Student: A lone tryptophan sits among many arginines at this site on the target, a DNA glycosylase/AP lyase H2TH DNA-binding domain-containing protein from Actinomycetota.

The target sequence is: MDQARLAGVGNLIADEALWKAGLDPRRPASSLTTAETRRLHRHLRAVVSDLLERGGSHLGDLLAARVPGGRCPRDGEPLARDQVGGRTTWWCPRHQR

The starting binder, a nanobody, is: QVQLVESGGGLVQPGGRLRLSCAASGFTLRIDEMQWYRQSPGTERELVAAIWIKDGDADYGDSVKGRFTISRDNAKTTVYLEMNSLKPEDTATYYCSALTPPRWYWGRGTQVTVSS

In silico complex, binder last:
Amino acid sequence: MDQARLAGVGNLIADEALWKAGLDPRRPASSLTTAETRRLHRHLRAVVSDLLERGGSHLGDLLAARVPGGRCPRDGEPLARDQVGGRTTWWCPRHQR
Amino acid sequence: QVQLVESGGGLVQPGGRLRLSCAASGFTLRIDEMQWYRQSPGTERELVAAIWIKDGDADYGDSVKGRFTISRDNAKTTVYLEMNSLKPEDTATYYCSALTPPRWYWGRGTQVTVSS
């Protein structure tokens, strides 16, 4: 597996977990409450566990929507896209805060 | 078919209490997490409380922490939101949501109105 594929999996996992936890990816880590951090960690573990249990074909619920014009599978809100921490990041501006 | 049905909403005075229920039926896949959200007209939907179904671990929005409690029944098919010390700011439609990857399911909502 090359480095580009590993980076892509990491981006997907991060976007999925933040989307499930309802957290805006632009927030500094220091701004998360203890509860927000706990929920993020639980969702990260669940996303990784689902990847392992389901194989690669079910990487994420957000995956298909990460395209220009894509919409949040939960809300129908047009997804935001920007560079966050030097990587292209997709998020729902309605429920991720 | 898959359904989430909320109940227990109503009109209550400030300082009062309500108990919301969300009954889940028709689910054949494991439900990972159930949540309560609320929305007032002209505002964004906000997370009120969430519970991890397997172990009952719960999280709360800052505005309700200490006043609201999310719980689940022994059969893991119903979640509750005990709402105490209600304020006018808590007035909203409350929605139940269930995550059973890869899908999210929503109930139709129940109205809570806190007014003198």

How do they meet?

Tutor: Every structure and outcome here is predicted, and none is measured. Numbering runs sequentially along each chain. The binder's Glu33, Asp55, Asp57 and Asp59 form salt bridges with a helical patch of target arginines, Arg38, Arg39 and Arg42. In CDR3, the third binding loop, Trp104 lies against the target's Trp19, Lys20 and Arg74.

Student: What happens to affinity when D55M+W104V is introduced?

Tutor: Predicted affinity falls, and no reliable pose emerges. The edits remove the CDR2 charge that pairs with target Arg42 and the ring that covers target Trp19, Lys20 and Arg74. Either loss could be responsible.

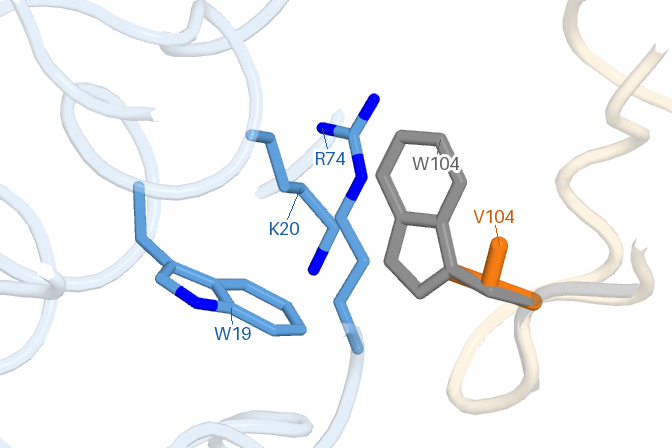
W104V is overlaid on the earlier pose, with the old side chain gray, the new one orange, and target Trp19, Lys20 and Arg74 blue. Dashes in these pictures mark polar contacts in a single prediction; the text follows the consensus of the predictions, so the two can differ.

Student: True or false: D55E+P102K binds less tightly than the starting design.

Tutor: False; it is predicted to bind far more tightly, and becomes the working design. Where Pro102 rests on target Asp61, Lys102 makes a backbone-to-backbone hydrogen bond with it and contacts neighbouring Gly60. Position 55 loses its salt bridge to target Arg42. The pose shifts too, bringing binder Pro101 against target Lys20 and Asp50. A better seated CDR3 may explain the gain, but neither edit is isolated.

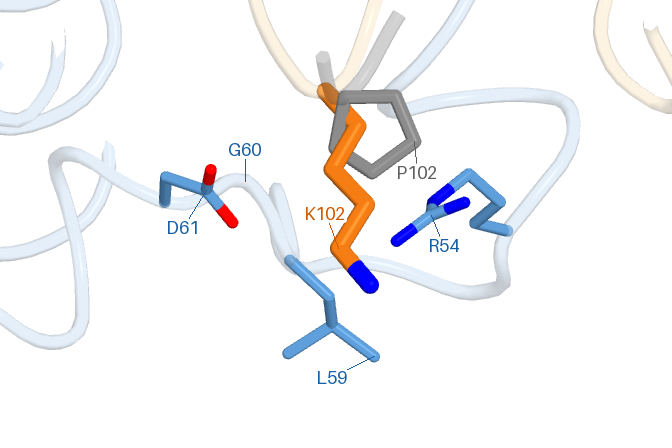
P102K is shown with target Arg54, Leu59, Gly60 and Asp61.

Student: Is the T100A candidate a stronger or weaker binder than the working design?

Tutor: Far weaker, by prediction, with no dependable pose. Thr100 in CDR3 only grazes target Lys20, so its contacts don't explain this. It may help shape the loop.

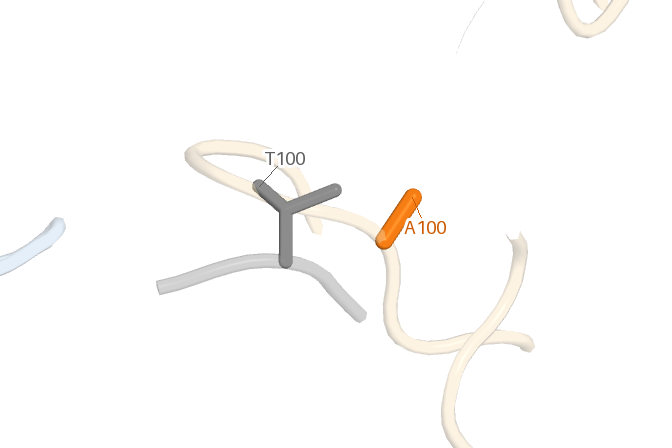
T100A is shown with no target residue near enough to draw.

Student: What does E33Y do to affinity?

Tutor: Computed affinity falls sharply, and the binder's placement becomes uncertain. Glu33 in CDR1 forms a salt bridge with target Arg39 and a hydrogen bond with target His43. A bulky, neutral tyrosine cannot replace that charge and may not fit.

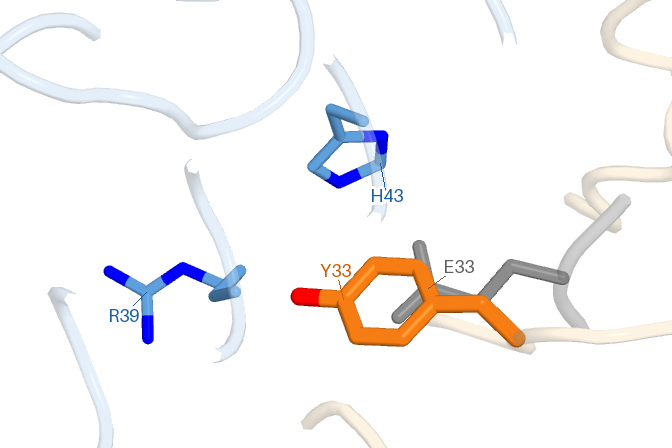
E33Y is shown with target Arg39 and His43.

Student: True or false: D59G+P101N binds less tightly than the working design.

Tutor: True, far less tightly in the prediction, which settles on no pose. Glycine removes CDR2's salt bridge to target Arg38. Asparagine replaces a proline that touches target Asp50 and hydrogen-bonds through its backbone to target Lys20. Both edits could loosen their loops, and their effects can't be separated.

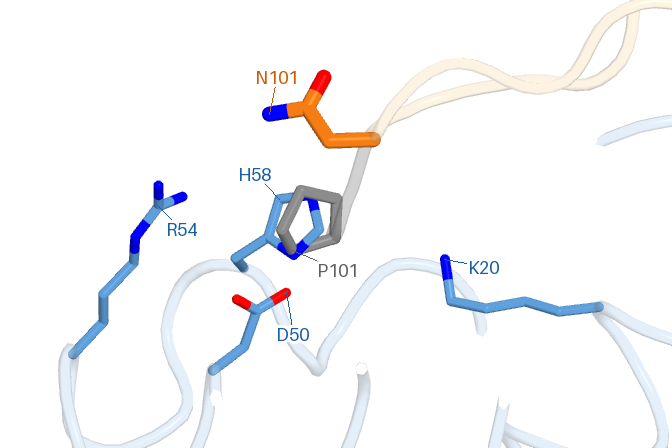
P101N is shown with target Lys20, Asp50, Arg54 and His58.

Student: Is W52F+D57F stronger or weaker?

Tutor: Much weaker, as modelled. In CDR2, Phe52 keeps the tryptophan's contacts with target Arg42 and His43 and adds Arg39. Phe57 still touches target Arg42, but the salt bridge is gone. The lost charge, the smaller ring at 52, or both may be the cost.

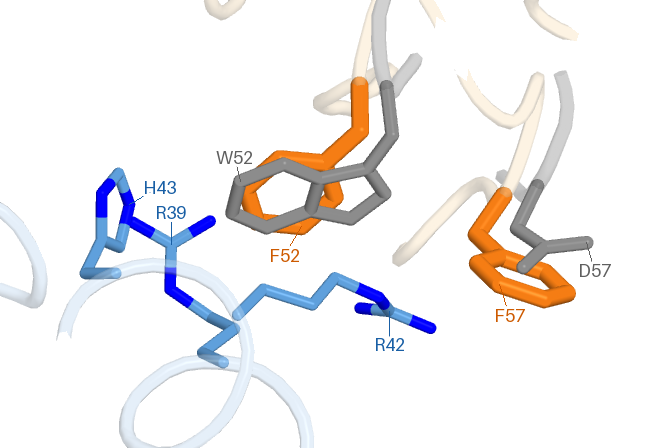
W52F+D57F is shown with target Arg39, Arg42 and His43.

Student: How does affinity respond to L29Q+L99F?

Tutor: It is predicted to drop steeply, leaving no trustworthy pose. Leu29 in CDR1 only brushes target Arg54, while Leu99 in CDR3 sits against target Lys20. A ring might crowd that spot, though this pair alone can't assign blame.

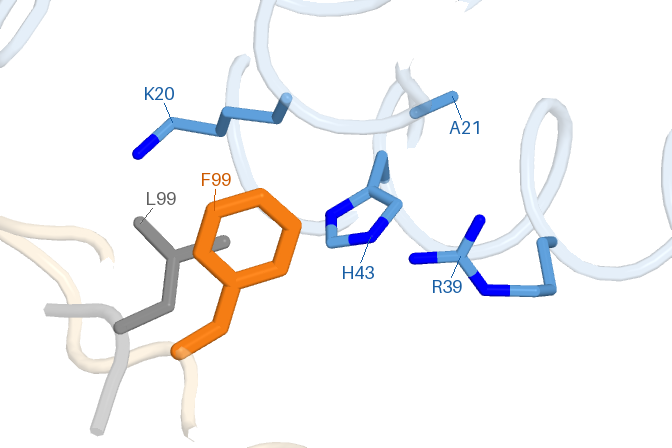
L99F is shown with target Lys20, Ala21, Arg39 and His43.

Student: True or false: R30G weakens binding.

Tutor: False; predicted binding is roughly equal, and the working design keeps Arg30. This CDR1 residue hydrogen-bonds to the backbone of target Ala46 and pairs with target Glu53, whereas glycine makes no lasting contact. Perhaps those bonds barely repay the cost of displacing water.

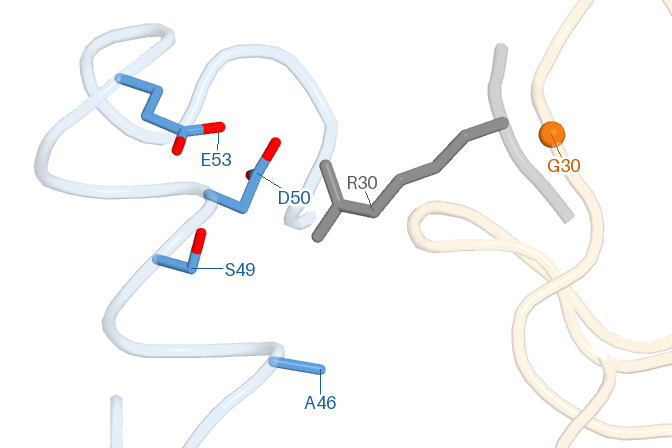
R30G is shown with target Ala46, Ser49, Asp50 and Glu53.

Student: Does W52D make a stronger or weaker binder?

Tutor: A far weaker one is expected, with no clear pose. Trp52 lies against target Arg42 and His43. An acid might seem suited to that basic patch, but the broad aromatic face apparently matters more.

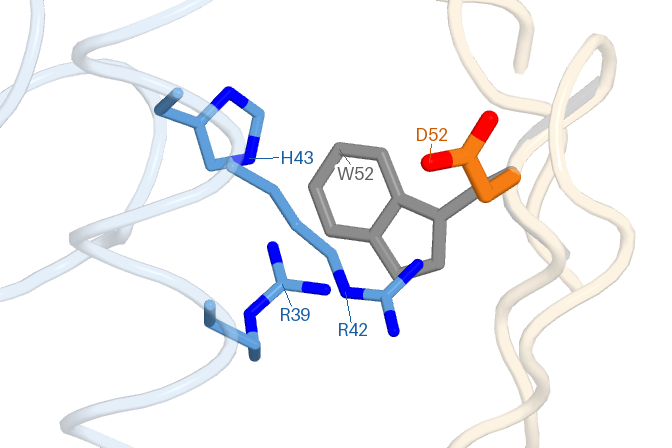
W52D is overlaid on the earlier pose beside target Arg39, Arg42 and His43.

Student: What happens to affinity with L99F alone?

Tutor: Predicted affinity plunges, again without a reliable pose. So replacing the leucine against target Lys20 is enough to do harm without L29Q, possibly because a rigid ring fits poorly.

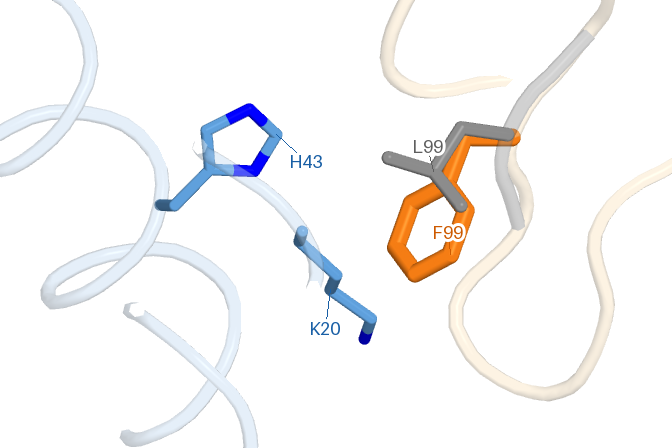
L99F is overlaid on the earlier pose beside target Lys20 and His43.

Student: True or false: the L99W candidate binds less tightly.

Tutor: True, far less tightly by computation, and its placement is unresolved. Both aromatic replacements fare badly, suggesting limited room beside target Lys20.

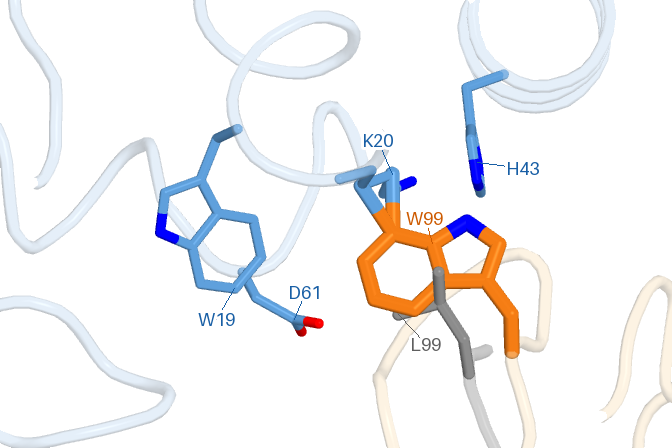
L99W is shown with target Trp19, Lys20, His43 and Asp61.

Student: Is L29F+K102P stronger or weaker than the working design?

Tutor: Far weaker in the prediction, with no settled pose. Lys102 touches target Gly60 and bonds to the backbone of target Asp61. Proline lacks an amide hydrogen and restricts the backbone, so it could disrupt that pairing, though the larger residue at 29 may also contribute.

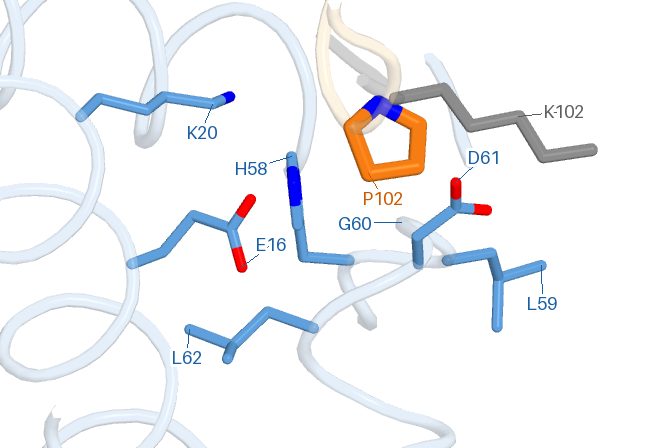
K102P is overlaid on the earlier pose near target residues including Leu59, Gly60 and Asp61.

Student: What does P101D do to affinity?

Tutor: Modelled affinity falls a long way, and no pose is convincing. Pro101 meets target Lys20 and Asp50. Aspartate would give up the ring's rigidity and bring a like charge toward Asp50, and either could hurt.

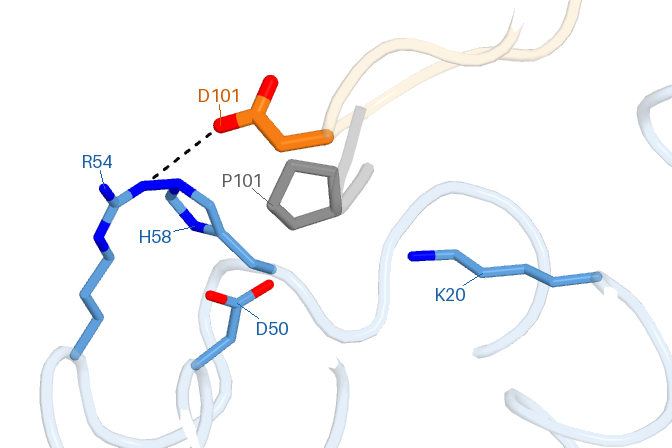
P101D is shown with target Lys20, Asp50, Arg54 and His58.

Student: True or false: D32H binds less tightly.

Tutor: False; it is predicted to bind more tightly and joins the working design. Asp32 in CDR1 scarcely reaches target Ala46, whereas histidine rests on it and hydrogen-bonds to target Asp50. Removing an acid near that carboxylate probably helps too.

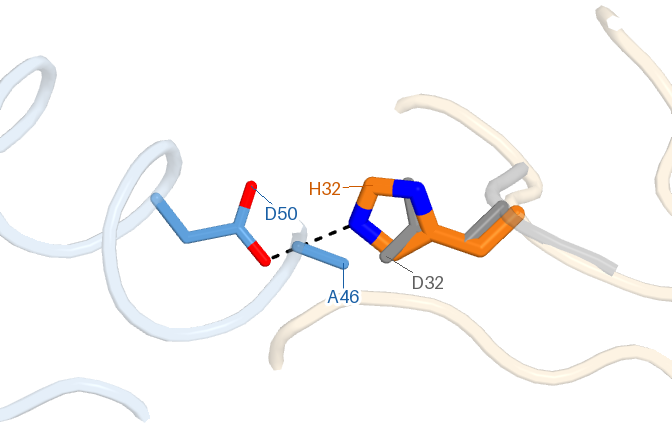
D32H is shown with target Ala46 and Asp50.

Student: Is the D59Y candidate stronger or weaker?

Tutor: Stronger, as computed, and the edit is carried forward. In the design with His32, Asp59 pairs with target Arg38 and Arg39. Tyrosine gives up those salt bridges to lie along target Ala35, Glu36 and Arg39, while binder Glu33 gains packing against Arg39. Covering this stretch of helix seems worth more than the charge.

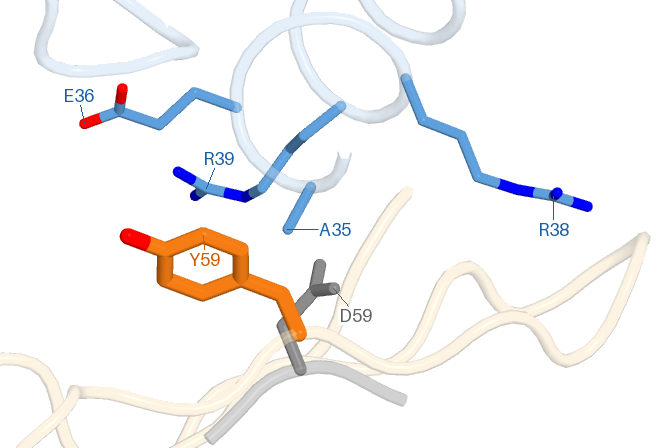
D59Y is shown with target Ala35, Glu36, Arg38 and Arg39.

Student: What happens to affinity with Y59D+K102R?

Tutor: Predicted affinity falls. Arg102 adds a salt bridge to target Asp61, and Asp59 regains its arginine partners, but the tyrosine's contacts with target Ala35 and Glu36 disappear. Given the previous candidate, losing tyrosine is the likelier cause.

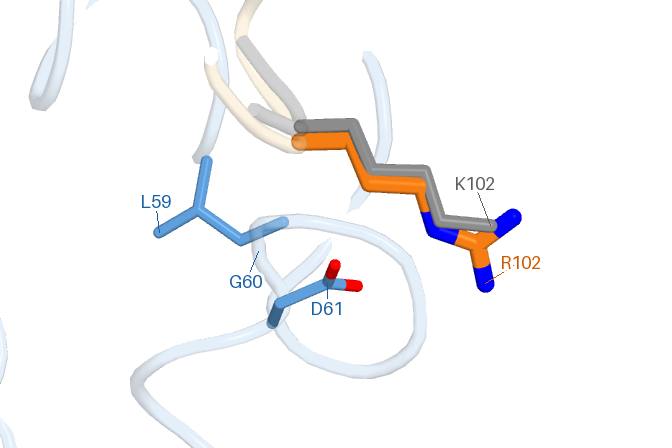
K102R is shown with target Leu59, Gly60 and Asp61.

Student: True or false: K102L binds less tightly than the working design.

Tutor: False; expected binding is about equal, so Lys102 stays. Leucine keeps the contact with target Gly60 and the backbone bond to target Asp61, suggesting that the backbone matters more here than the charge.

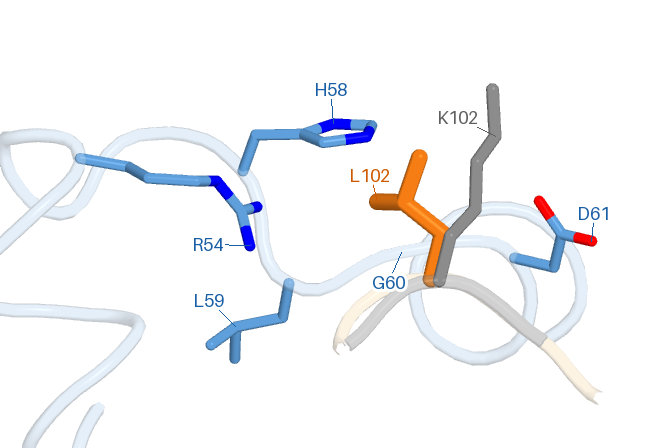
K102L is shown with target Arg54, His58, Leu59, Gly60 and Asp61.

Student: Which design comes out best overall?

Tutor: The one carrying D32H+D55E+D59Y+P102K, predicted to bind far better than the start, with a confidently modelled interface.

Its sequence is: QVQLVESGGGLVQPGGRLRLSCAASGFTLRIHEMQWYRQSPGTERELVAAIWIKEGDAYYGDSVKGRFTISRDNAKTTVYLEMNSLKPEDTATYYCSALTPKRWYWGRGTQVTVSS

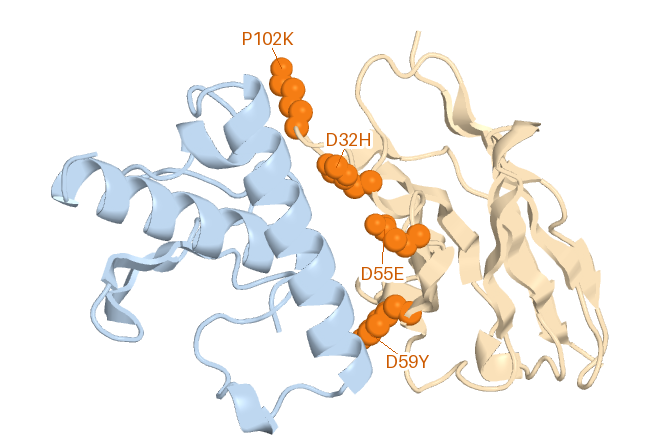
The final complex shows the target in pale blue and the binder in pale orange, with side chains changed from the start as orange spheres.

Student: What does this target want from a binder?

Tutor: Along the arginine-rich helix, the predictions favor a mix of acids and rings. The binder's Glu33 pairs with target Arg39, and in the final model its Glu55 and Asp57 both pair with target Arg42. Its His32, Trp52 and Tyr59 cover the helix surface.

In CDR3, they favor leucine at 99, threonine at 100, proline at 101, and a residue at 102 that can bond to the backbone of target Asp61, as lysine and leucine do. Binder Trp104 stays against target Trp19, Lys20 and Arg74, although its contribution is never isolated.

They argue against aromatics at 99, acids at 32, 52 or 101, tyrosine at 33 and alanine at 100. Salt bridges alone are a poor guide to predicted affinity: the one at binder position 30 is dispensable, and those at 59 are better traded for a ring.